Biochemist: The site on this transcriptional regulator from Eubacteriales mixes greasy helical side chains with lysines and acids. How does a nanobody cover the former while accommodating the charges?

The target: MKEKLTGYLKMIGKNQGELAKILDIQENTLSFKINGKKDFKMSEMIAITKLIKTKLPNVTMDEIFFKQ

The starting nanobody: DVQLVESGGGSVQAGGSLRLSCAASGKSISSFNMGWFRQAPGKEREGVAAGDAEENIFYYADSVKGRFTVSLDNAENTVYLQMNSLKPEDTALYYCAAEDKDSTRSDSWRNPDYWGQGTQVTVSS

Structural biologist: That depends on which side chains meet which patch. Every structure and binding outcome here is computed rather than measured. Numbering runs sequentially along each chain, without an antibody scheme.

Biochemist: The binder's R110, in CDR3, forms a salt bridge with the target's D39. Suppose R110N is introduced. What happens to binding?

Structural biologist: It likely improves, so R110N is carried forward. N110 makes no steady contact, while the binder's N33 and E99 gain contacts with the target's S43. The bridge seems dispensable, though the contacts don't fully explain the gain.

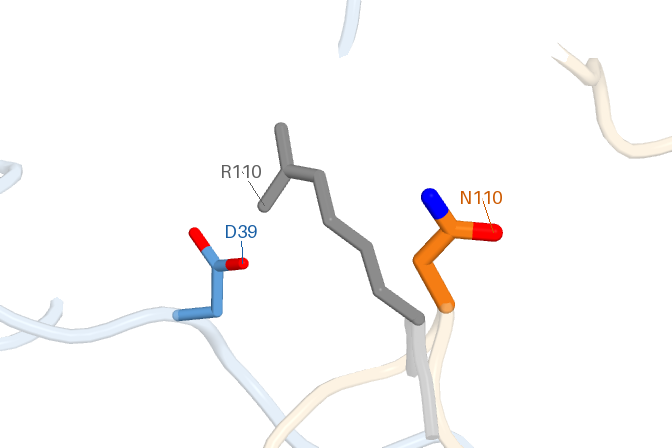
R110N beside the target's D39, with the old side chain gray, the new one orange and target residues blue. Here and below, any dashes link polar atoms that lie close in one sampled model; only those that persist from model to model count as bonds in the text.

Biochemist: The binder's N33, in CDR1, rests against the target's M42, S43 and I46. I need something at least as good as the running best. Does N33Y clear that bar?

Structural biologist: No, it is predicted to fall short. Tyrosine touches the same residues, but the binder's S108 and W109 lose their hold on the target's D39. The ring may disturb how CDR3 sits.

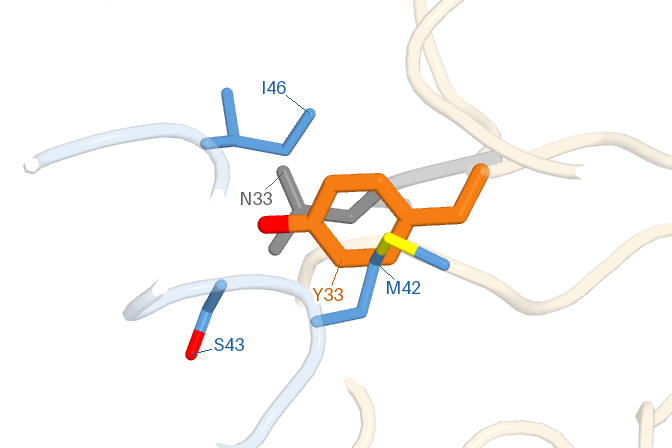
N33Y with the target's M42, S43 and I46.

Biochemist: Tell me whether N33F, facing those same residues, gains or loses affinity.

Structural biologist: It loses predicted affinity. Phenylalanine keeps those neighbors, but the pose shifts and the binder's Y59 leaves the target's T49 and K53. Either ring seems hard to accommodate in this background.

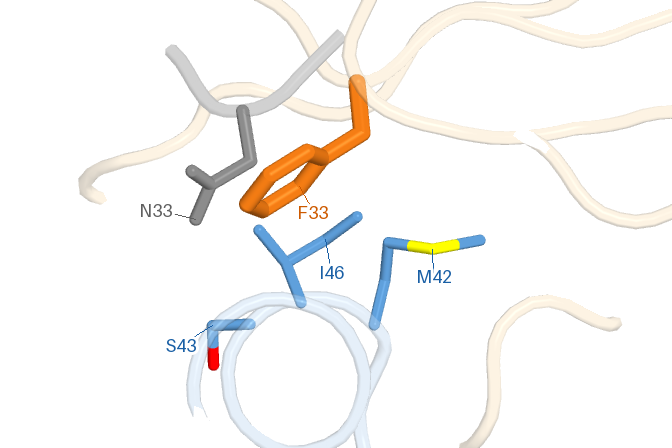
N33F with the target's M42, S43 and I46.

Biochemist: The binder's E55, in CDR2, pairs with the target's K50. True or false: E55W outperforms the running best.

Structural biologist: False, it is expected to do far worse. No reliable binding arrangement emerges, plausibly because tryptophan cannot replace the salt bridge.

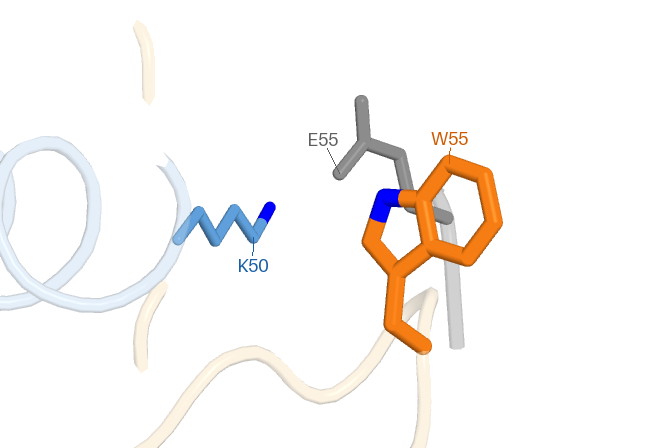
E55W near the target's K50.

Biochemist: In CDR3, the binder's S106 only grazes the target's K41. What would S106R do?

Structural biologist: Binding probably weakens greatly, and the docking becomes uncertain. Repulsion from the lysine is one possibility, excess bulk another.

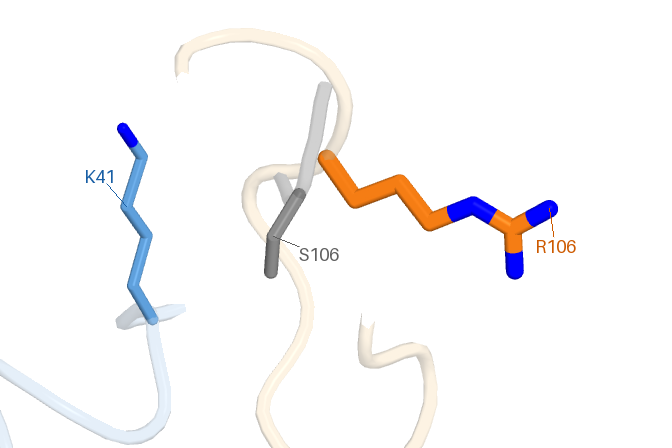
S106R near the target's K41.

Biochemist: Does S106E, an acid beside that lysine, at least match the running best?

Structural biologist: No, the prediction falls far short, again without a dependable pose. Since both charges fare badly, I infer that the loop needs serine's small size or the shape it supports.

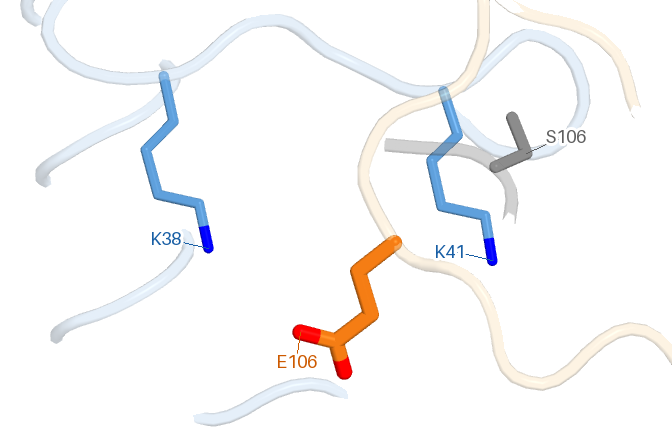
S106E laid onto the earlier design's pose, with the target's K38 and K41.

Biochemist: Back at the binder's E55, partner of the target's K50, does E55R gain or lose affinity?

Structural biologist: It loses heavily in the prediction, with no trustworthy complex. Arginine would face a like charge, and both substitutions here remove the acid, suggesting that the salt bridge matters.

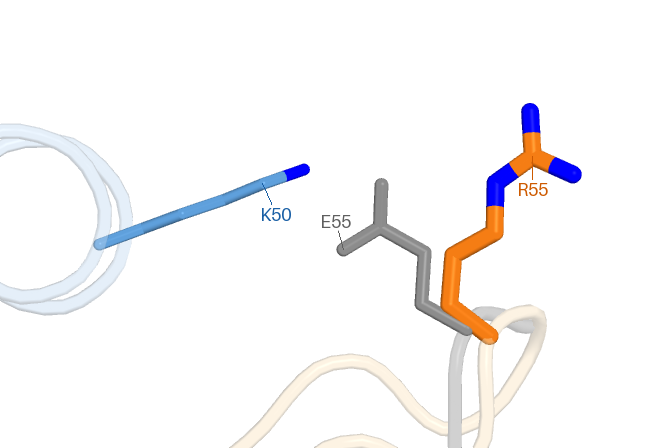
E55R near the target's K50.

Biochemist: The binder's E99, in CDR3, lies against the target's M42 and hydrogen-bonds to S43, including its backbone. True or false: E99S beats the running best.

Structural biologist: False, it is predicted to be far weaker, and its placement is unresolved. Serine is probably too short to supply those hydrogen bonds.

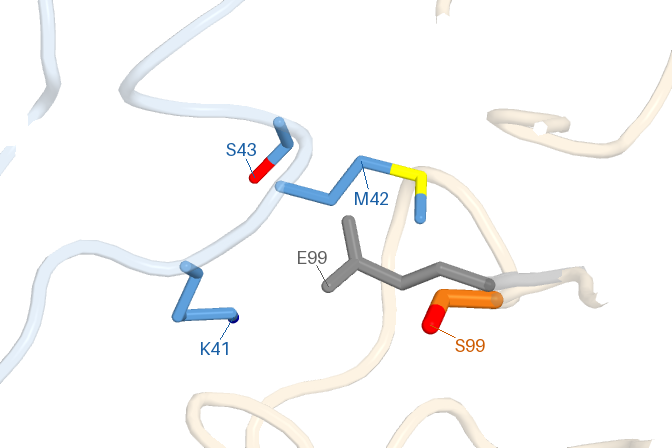
E99S laid onto the earlier design's pose, with the target's K41, M42 and S43.

Biochemist: The binder's W109, also in CDR3, contacts the target's D39, M45 and F66, and pairs backbone to backbone with F40. Suppose we introduce W109Y?

Structural biologist: Binding likely improves, and W109Y joins R110N in the running best. Tyrosine keeps the backbone bond and the contacts with M45 and F66, trading D39 for the target's M42 and M61. The smaller ring may fit this hydrophobic patch better, although the binder's S108 loses its hydrogen bond to D39.

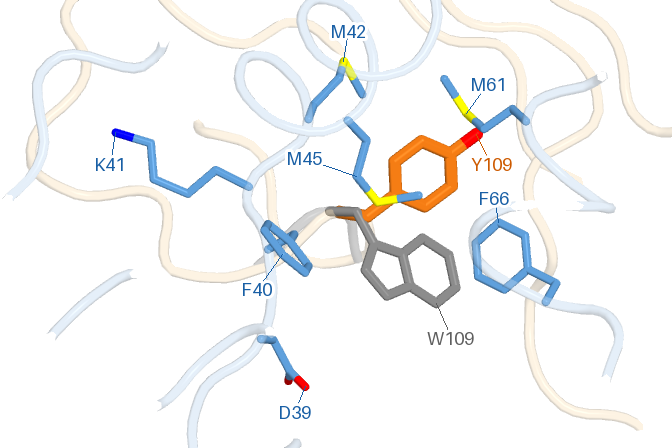
W109Y with the target's D39, F40, K41, M42, M45, M61 and F66.

Biochemist: Nearby, the binder's D107 just brushes the target's D39 and K41. Is D107Q at least as good as the running best?

Structural biologist: Yes, it roughly matches it in the prediction, but is not carried forward. Glutamine only skims those residues and the target's F40, so this position probably contributes little.

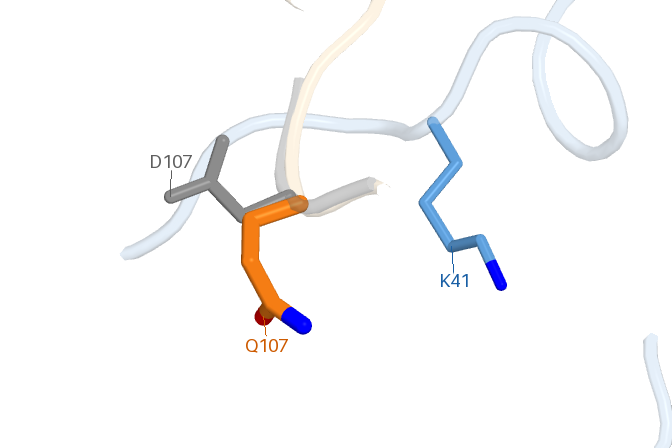
D107Q near the target's K41.

Biochemist: The binder's N33 still meets the target's M42, S43 and I46. Does N33Y gain or lose affinity on the current running best?

Structural biologist: It gains a great deal of predicted affinity and is kept. Y33 touches the same trio, and the binder's A50 now reaches I46, though a few CDR3 contacts go. The only difference from the earlier N33Y variant is tyrosine instead of tryptophan at 109. Both positions border M42, so perhaps the smaller ring leaves room for Y33 to settle.

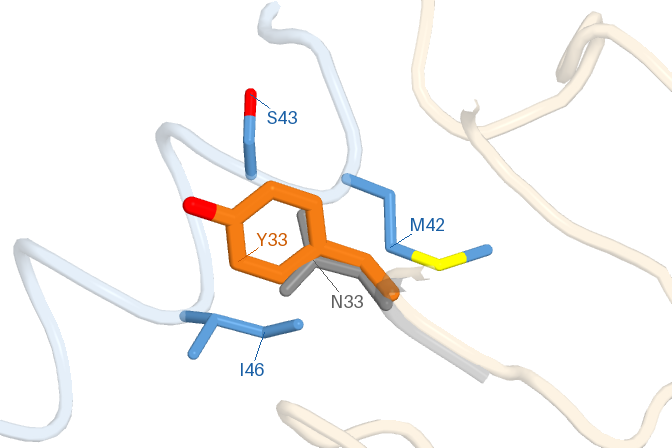
N33Y in the Y109 background, with the target's M42, S43 and I46.

Biochemist: The binder's Y109 now contacts the target's M42, M45 and F66 and bonds to the F40 backbone. True or false: Y109I outperforms the running best.

Structural biologist: False, it is expected to underperform. Isoleucine keeps the backbone bond and both methionines but misses F66, and the binder's P112 leaves M42. New polar contacts with the target's D39 and K41 apparently cannot make up for the ring's reach.

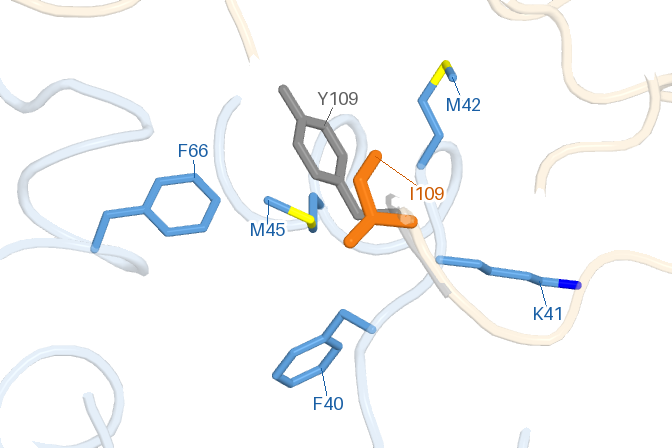
Y109I with the target's F40, K41, M42, M45 and F66.

Biochemist: What would happen with Y109E, in that same hydrophobic patch?

Structural biologist: Binding probably becomes much weaker, with no convincing pose. Burying a carboxylate among methionines and phenylalanine would cost it its water without supplying a partner.

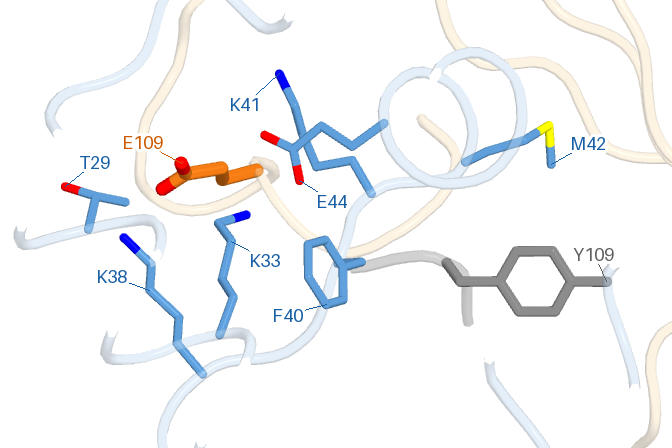
Y109E laid onto the earlier design's pose, with the target's T29, K33, K38, F40, K41, M42 and E44.

Biochemist: The binder's P112, in CDR3, leans on the target's M42. Does P112A meet the standard of the running best?

Structural biologist: No, it is predicted to miss by a wide margin. Alanine hardly reaches M42, the pose shifts, and the binder's Y59 loses the target's M61. Proline may both cover the methionine and brace the loop.

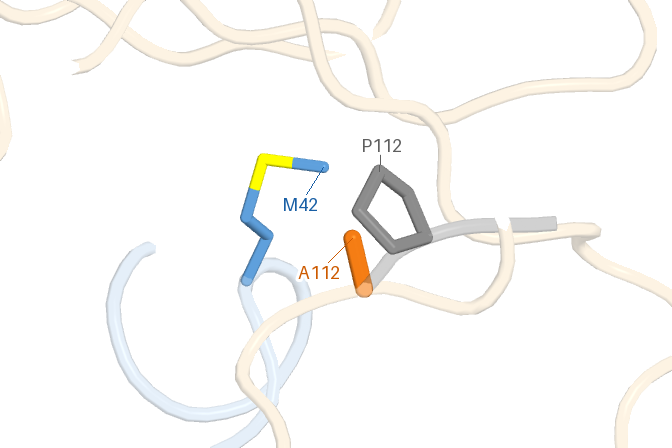
P112A beside the target's M42.

Biochemist: The binder's Y59, in CDR2, spans the target's T49, K50, K53 and M61. Tell me whether Y59S gains or loses affinity.

Structural biologist: It suffers a large predicted loss and finds no clear binding position. Serine retains a hydroxyl but presumably leaves that broad surface uncovered.

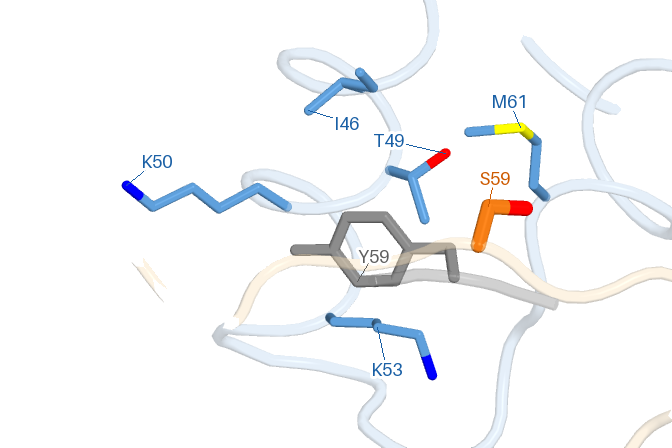
Y59S laid onto the earlier design's pose, with the target's I46, T49, K50, K53 and M61.

Biochemist: True or false: Y59L, facing the same surface, beats the running best.

Structural biologist: False, it is computed to be far worse, also without a credible pose. Hydrophobicity alone seems insufficient; tyrosine's long, flat ring may be needed to lie along the lysine side chains.

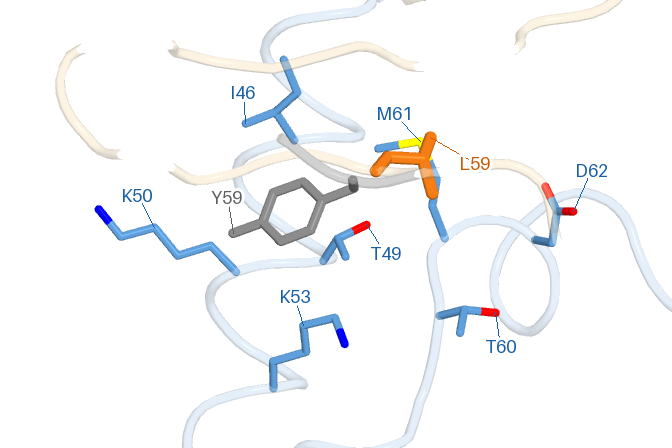
Y59L laid onto the earlier design's pose, with the target's I46, T49, K50, K53, T60, M61 and D62.

Biochemist: Which design is best overall?

Structural biologist: The one carrying R110N, W109Y and N33Y. It is predicted to bind far better than the start, with a confidently modelled interface.

Its sequence: DVQLVESGGGSVQAGGSLRLSCAASGKSISSFYMGWFRQAPGKEREGVAAGDAEENIFYYADSVKGRFTVSLDNAENTVYLQMNSLKPEDTALYYCAAEDKDSTRSDSYNNPDYWGQGTQVTVSS

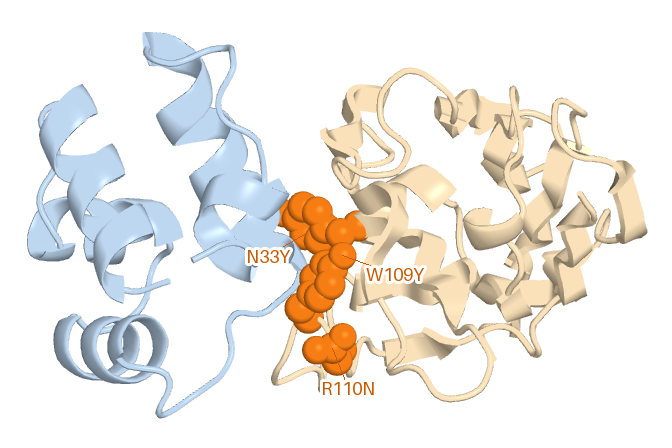
The final complex, with the target pale blue, the binder pale orange and side chains that differ from the start as orange spheres.

Biochemist: What does this target want from a binder?

Structural biologist: The predictions favor snug coverage of the target's M42 by the binder's Y33, Y109 and P112, with Y109 reaching F66 and pairing with the F40 backbone. They favor another tyrosine at binder position 59, across the target's T49, K50, K53 and M61. Around this core, they favor glutamate at 55 for the target's K50, glutamate at 99 for its S43, and serine at 106. Position 107 tolerates glutamine, and 110 does better with asparagine than with a bridging arginine.

They disfavor removing either glutamate, placing a long charged residue at 106, losing the rings at 59, 109 or 112, and combining an aromatic residue at 33 with tryptophan at 109.